The target is a fibronectin type-III domain-containing protein from Chondrichthyes.

Target sequence: HCYLTRLLFLHPEPPDTPTNVQLSVTSSTSLTVTFEEPLCVNSAIVTRYKVEWSCHKDFTPLCGVIIMHNLSTLNCPITGLLTGKEYYIRVSAANMKGWGAPQASTPPFAAPSSE

Starting nanobody binder, numbered sequentially like the target: QVQLQESGGGLVAAGGSLRLSCAASGNISNIGVMGWYRQAPGKERELVASIRRDGGAYYADSVKGRFTISRDNAKNTVYLAMASLKPEDTAVYYCAANDYDPDIEYHFYGDGFNYWGQGTQVTVSS

Predicted structure:
Amino acid sequence: HCYLTRLLFLHPEPPDTPTNVQLSVTSSTSLTVTFEEPLCVNSAIVTRYKVEWSCHKDFTPLCGVIIMHNLSTLNCPITGLLTGKEYYIRVSAANMKGWGAPQASTPPFAAPSSE
Amino acid sequence: QVQLQESGGGLVAAGGSLRLSCAASGNISNIGVMGWYRQAPGKERELVASIRRDGGAYYADSVKGRFTISRDNAKNTVYLAMASLKPEDTAVYYCAANDYDPDIEYHFYGDGFNYWGQGTQVTVSS
């Protein structure tokens, strides 16, 4: 995949999906998603990540979106959530050409819970 | 660490107006997005309106044109002016807020705010 993208160096495209997208419960009202860079950035530097969450598996409607401009830590807490309510999370990367496809987390959903 | 205190709720006749206020206090240097949610009996809470520090506002379709959100950044206070009230607007109204972070854009349509108030009851009689 990356070799084919490098052959198209003069025509950048949005990045591939982020990798290793992991979802964890971090408190009775919070979840945290961690992720890694896409395998292929498609000839342009990744500049942002978008974390979306929803109570619905088709992400319609969304509950919220966090857009991260600081890429030094690929760790995104999602706070202010209802204890016991299930949330689906996905992450996308963007470069100068726009947003790439989202990657759903593993596990695909979680509910904040008391420790 | 941050406390939100709502005021201005009450009973009002249909077609009437109310103005809600919410002041943030505590150990926070800057408040980012502020908003108002409501929860009617037996319903999930829903975002009514939110406002960024720069004044950019979002409104739910059900209140657009009738409600106006505003803020006073010096007082860390958000307001909701409610006009042309209907019985369907009856709910507990909650203030919500996030910390400001210049590297993060927050867009809330449902759950996800960091800080929440205790709520203030708005009742619209027919």
């Amino acid at each position: 995949h990356c070799y084919l993208t490098r052959l198209l160096f003069l025509h950048p495209e949005p990045p591939d999906t982020p990798t290793n997208v992991q979802l964890s419960v971090t408190s009775s009202t919070s979840l945290t998603v961690t992720f890694e860079e896409p395998l292929c950035v498609n000839s342009a530097i990744v500049t942002r990540y978008k974390v979306e969450w929803s109570c619905h598996k088709d992400f319609t409607p969304l509950c919220g979106v966090i857009i991260m401009h600081n890429l030094s830590t690929l760790n995104c807490p999602i706070t202010g959530l209802l204890t016991g309510k299930e949330y689906y999370i996905r992450v996308s990367a963007a470069n100068m050409k726009g947003w790439g496809a989202p990657q759903a987390s593993t596990p695909p959903f979680a509910a904040p819970s008391s420790e | 660490q941050v406390q939100l205190q709502e005021s201005g709720g009450g009973l009002v006749a249909a077609g009437g107006s109310l103005r809600l206020s919410c002041a943030a206090s505590g150990n926070i240097s800057n408040i980012g997005v502020m908003g108002w949610y409501r929860q009617a009996p037996g319903k999930e809470r829903e975002l009514v309106a939110s406002i960024r520090r720069d004044g950019g506002a979002y409104y739910a379709d059900s209140v657009k044109g009738r409600f106006t959100i505003s803020r006073d950044n010096a007082k860390n206070t958000v307001y909701l002016a409610m006009a042309s009230l209907k019985p369907e607007d009856t709910a507990v109204y909650y203030c919500a807020a996030n910390d400001y972070d210049p590297d993060i854009e927050y867009h809330f349509y449902g759950d996800g705010f960091n800080y929440w108030g205790q709520g203030t009851q708005v009742t619209v009689s027919s």

All structures and binding outcomes here are computed predictions, and none has been measured experimentally.

The first candidate combines H107D and Y109F in the binder's CDR3 loop. H107 hydrogen bonds, backbone to backbone, with target V65, while Y109 pairs likewise with target C63 and rests against it and L62. If both swaps are made, the binder is predicted to bind far worse than the starting design, which remains the parent. No reliable pose emerges, and the blame cannot be divided.

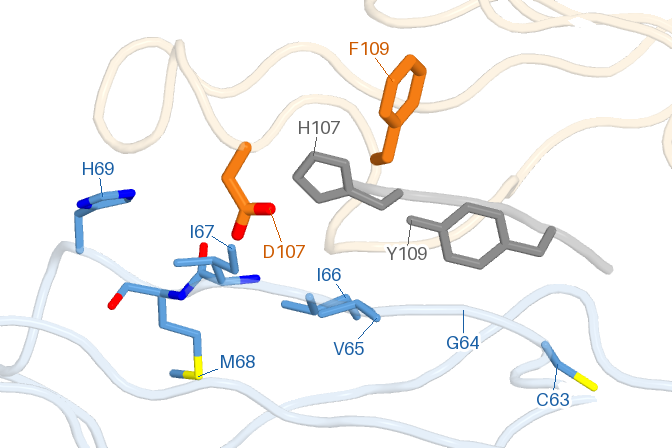
H107D and Y109F laid onto the parent's pose beside target C63 to H69, with old side chains gray, new ones orange and target residues blue. The close-ups each come from a single predicted structure, whose polar contacts are dashed; the text follows the consensus of the predictions, so the two can differ.

The next candidate pairs D103L with G112N, both in CDR3. D103 hydrogen bonds to target N70 and the backbone of H69, and G112 to the backbone of target G80. The double mutation severely compromises predicted affinity. The complex becomes uncertain, perhaps through losing a polar side chain, crowding a glycine site, or both.

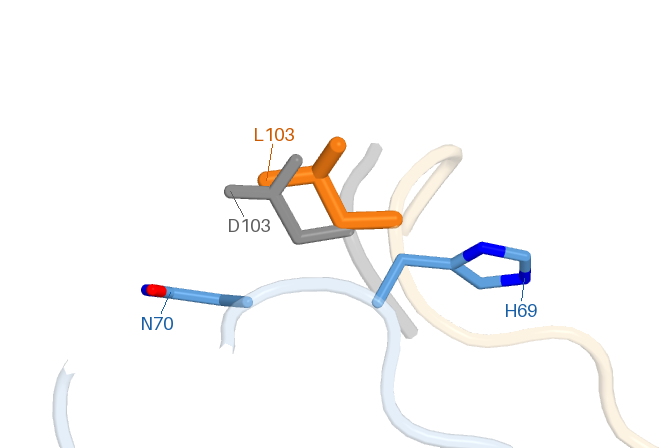
D103L beside target H69 and N70.

N98Q is then combined with Y109F. N98, also in CDR3, has no lasting target contact, and Y109 lies against target L62 and C63. The pair is likely an improvement and becomes the parent. F109 keeps the tyrosine's contacts, Q98 still has no steady partner, and binder D103 loses its hydrogen bond to target N70. Phenylalanine may suit this nonpolar patch, but neither swap can be credited alone.

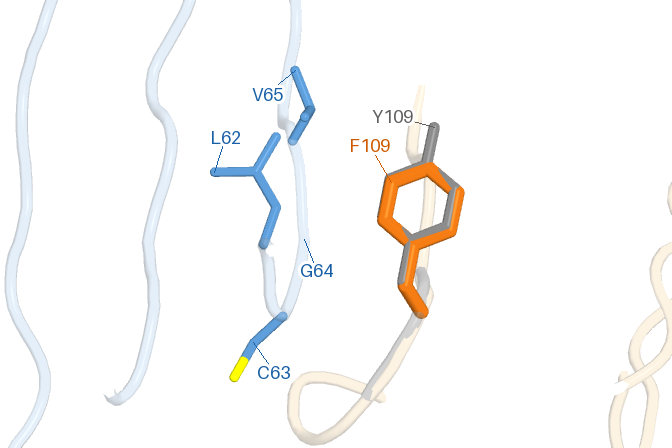
Y109F beside target L62, C63, G64 and V65.

H107D is now made by itself, at the residue paired with target V65. Its predicted effect on binding is strongly unfavorable. The binder finds no convincing placement, so this swap alone is enough to disrupt the model. Aspartate favors strand geometry poorly, and its charge may be unwelcome beside a hydrophobic target strand.

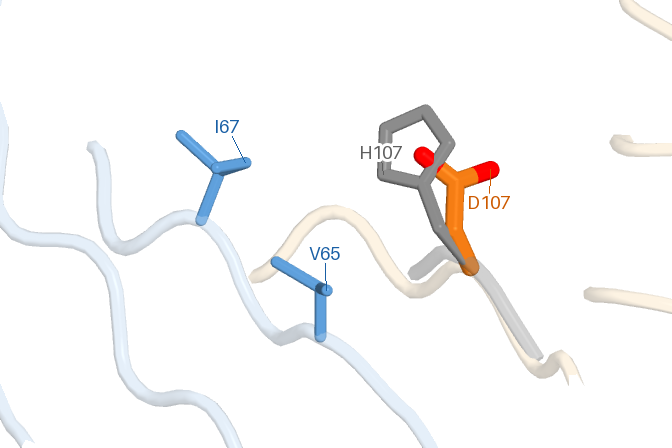
H107D beside target V65 and I67.

F109P replaces the ring that covers target L62 and C63 and whose backbone pairs with C63. Compared with the parent, it is predicted to reduce affinity sharply. No dependable pose remains. Proline lacks an amide hydrogen and constrains the chain, which probably breaks the pairing.

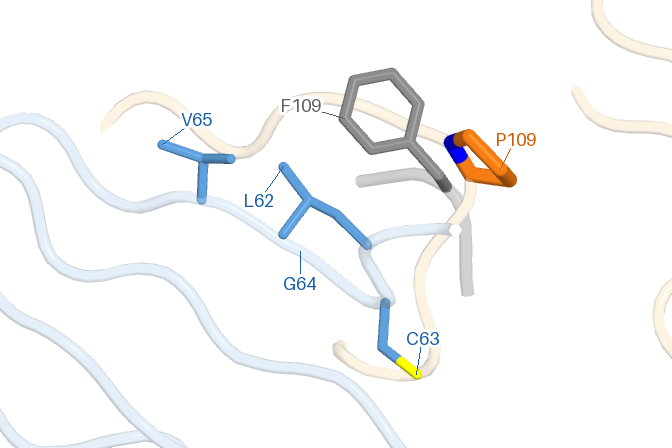
F109P beside target L62 through V65.

Y106S shrinks the CDR3 residue that leans on target I66. If this swap is made, the binder is expected to bind much more weakly. Serine only grazes target V65 and I66. Binder I104 moves against I66 and D103 regains its bond to target N70, but binder E105 and D111 lose packing with target H69 and L81, respectively. Serine seems too small to cover the hydrophobic strand.

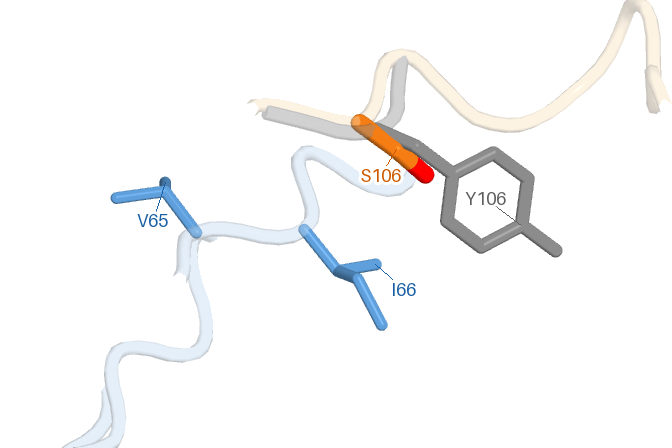
Y106S beside target V65 and I66.

Y106I offers a branched hydrocarbon in place of the same ring on target I66. The mutation compromises predicted affinity, though less severely. Isoleucine still touches I66, and binder D103, I104 and F109 gain contacts. However, binder E105 lets go of target H69, and framework E44 loses its salt bridge to target K85. Hydrophobicity apparently replaces only part of what the broad ring supplies.

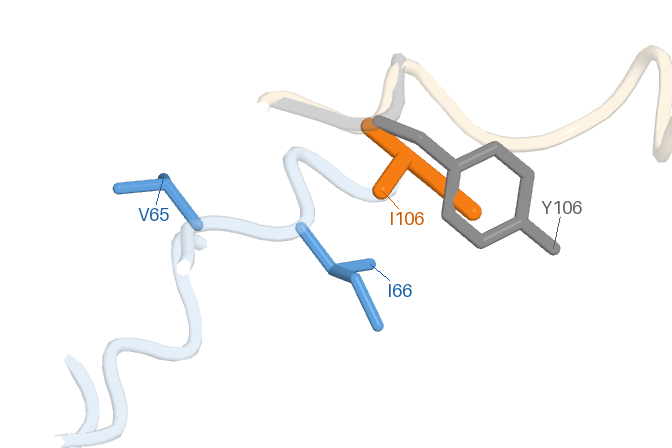
Y106I beside target V65 and I66.

F108I alters the CDR3 residue that sits against target W53. It is likely an improvement and is carried forward as the parent. I108 merely brushes target C63 and G64, so the gain seems indirect. Binder Q98 and D103 now hydrogen bond to target T79 and N70, respectively, I104 meets target I66 and M68, and Y106 reaches W53. These apparently outweigh losing the E44 salt bridge and the contact of binder D111 with target L81. A smaller side chain may let its neighbors settle closer.

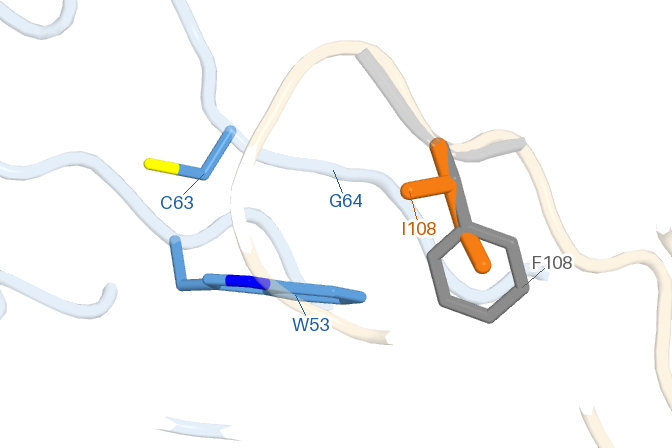
F108I beside target W53, C63 and G64.

F113R changes a CDR3 residue that only skims target T79 and G80. Its computed effect on binding is strongly unfavorable. The model yields no trustworthy complex, which such light contacts do not explain. The phenylalanine may support the loop's own shape.

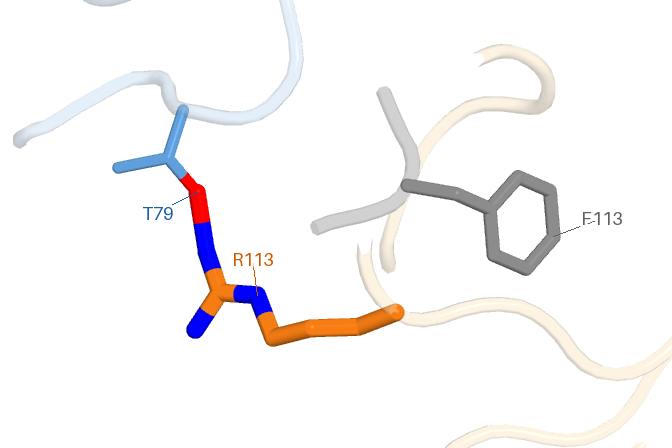
F113R beside target T79.

I108H puts a polar ring where isoleucine lightly meets target C63 and G64. Relative to the parent, it is predicted to reduce affinity greatly. H108 gains a backbone hydrogen bond with G64, but binder I104, Y106 and F109 lose their packing on target M68, W53 and G64, respectively. Like phenylalanine, histidine may obstruct its neighbors.

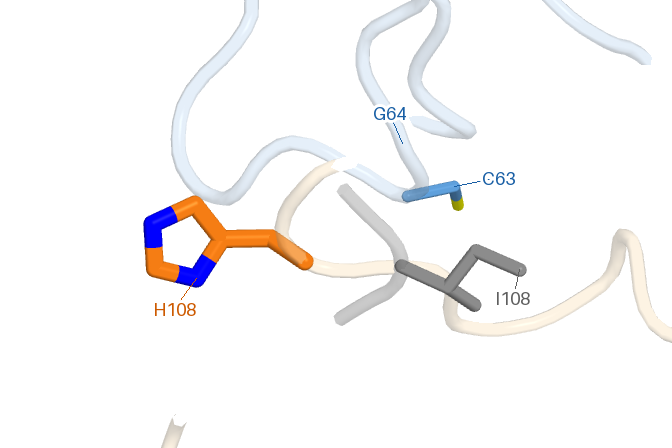
I108H beside target C63 and G64.

F109S removes the ring spanning target L62, C63 and G64. If it is made, the binder is predicted to bind worse. Serine keeps the backbone pairing and adds hydrogen bonds to the backbones of L62 and C63, while binder I108 reaches target W53. Yet binder Y106 leaves W53, and E105 loses its packing on target I67 and its bond to H69. The new polar bonds seem a poor exchange for aromatic cover.

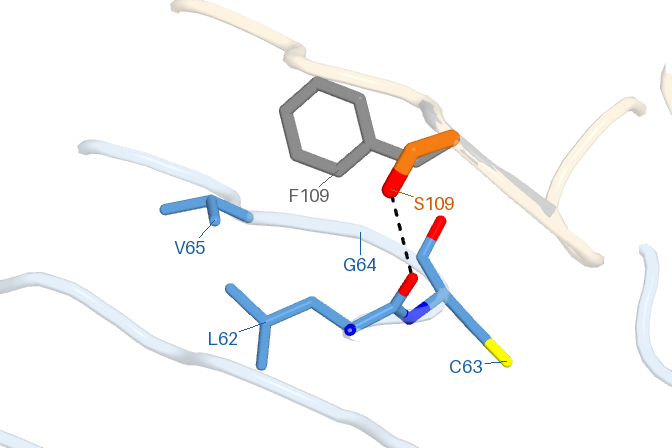
F109S beside target L62 through V65.

E105Y replaces a CDR3 glutamate that pairs with the backbone of target I67, lies along I67 and H69, and hydrogen bonds to H69. The mutation badly compromises modelled affinity. Only the backbone bond survives, suggesting that a rigid ring cannot reproduce the glutamate's flexible stem and polar tip.

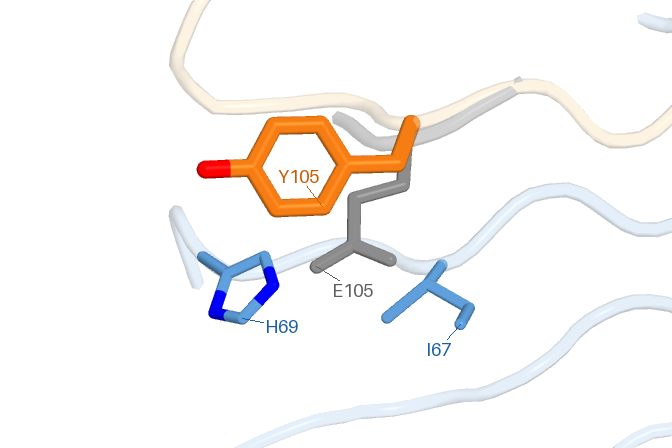
E105Y beside target I67 and H69.

I104K and G110W come together in CDR3, where I104 contacts target I66 and M68 and G110 pairs with the backbone of target C63. The combination is likely a major setback. No credible pose is found. A charge on a nonpolar patch or bulk at a tight glycine site could each be responsible.

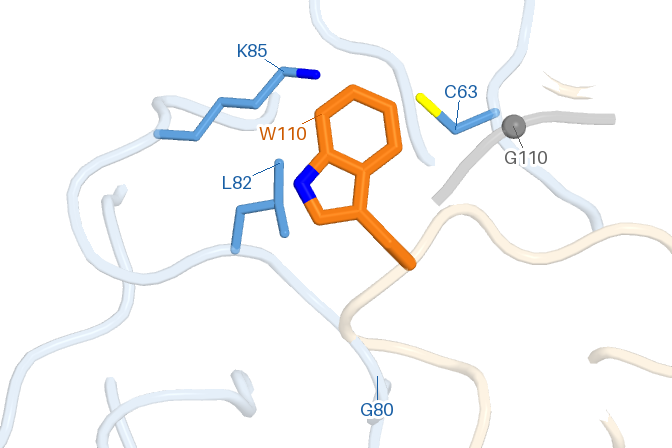
G110W laid onto the parent's pose near target C63, G80, L82 and K85.

H107L revisits the backbone partner of target V65. Its predicted effect on binding is strongly unfavorable. Leucine retains the pairing and adds packing on V65, but binder Q98, I104 and E105 lose contacts with target T79, M68 and I67, respectively. Since aspartate also fares badly, histidine may help position the loop in a way its own contacts do not reveal.

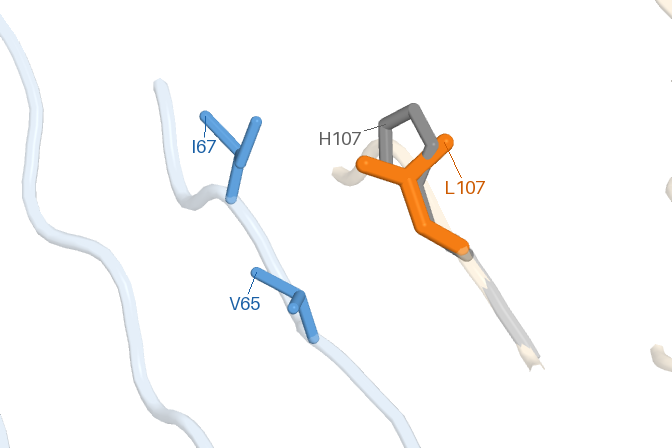
H107L beside target V65 and I67.

E105Y returns alongside G110N, changing the binder's partners for target I67 and H69 and for target C63. Against the parent, the pair is predicted to reduce affinity steeply. The binder has no well-defined placement. E105Y is already damaging alone, so the cost of G110N is unclear.

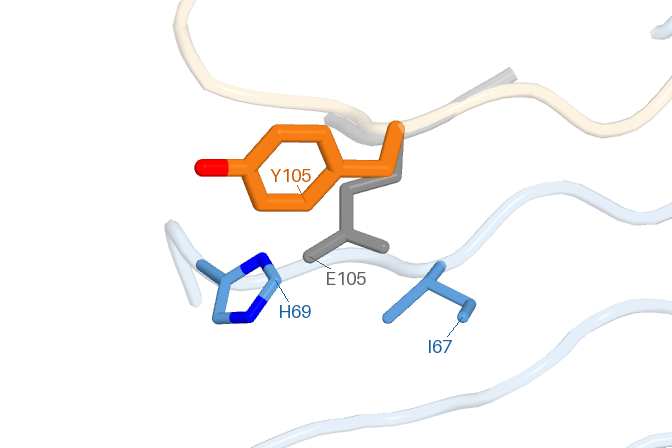
E105Y beside target I67 and H69.

I104Y enlarges the side chain resting on target I66 and M68. If this swap is made, the binder is expected to bind about equally well, and the parent is kept. Tyrosine holds both contacts, reaches target C76 and P77, and hydrogen bonds to the backbone of N75. Binder E105 and Y106 lose packing with target H69 and W53, respectively, which may cancel the gain.

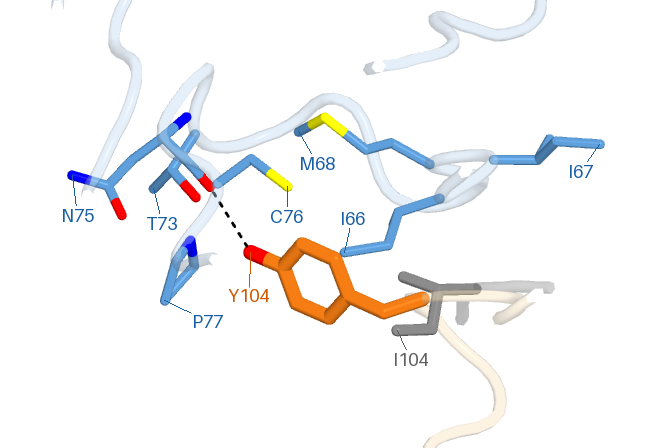
I104Y among target I66, M68, N75, C76 and P77.

The best design carries N98Q, F108I and Y109F. It has a confidently modelled interface and is predicted to bind far better than the start.

Its sequence: QVQLQESGGGLVAAGGSLRLSCAASGNISNIGVMGWYRQAPGKERELVASIRRDGGAYYADSVKGRFTISRDNAKNTVYLAMASLKPEDTAVYYCAAQDYDPDIEYHIFGDGFNYWGQGTQVTVSS

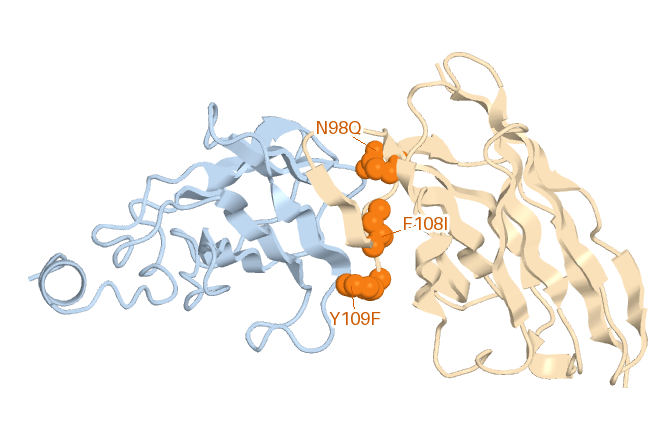
The final complex, with the target pale blue, the binder pale orange and side chains that differ from the start as orange spheres.

The predictions favor a CDR3 that runs along target C63 to H69, making backbone hydrogen bonds through binder positions 103, 105, 107, 109 and 110. On that frame they favor aromatic rings at 106, over target W53 and I66, and at 109, over target L62 to G64. They prefer isoleucine to either ring tried at 108, and accept isoleucine or tyrosine at 104. Glutamate at 105, histidine at 107 and phenylalanine at 113 are best kept.

Polar anchors complete the modelled interface. Binder D103 bonds to target N70, Q98 and N114 to target T79, G112 to target G80, and D111 to target K85 and Y87, although none is tested alone. The predictions disfavor proline at 109, small polar replacements for the two rings and, more tentatively, larger residues at glycines 110 and 112. They also disfavor adding a contact at one position when it loosens the rest of the loop.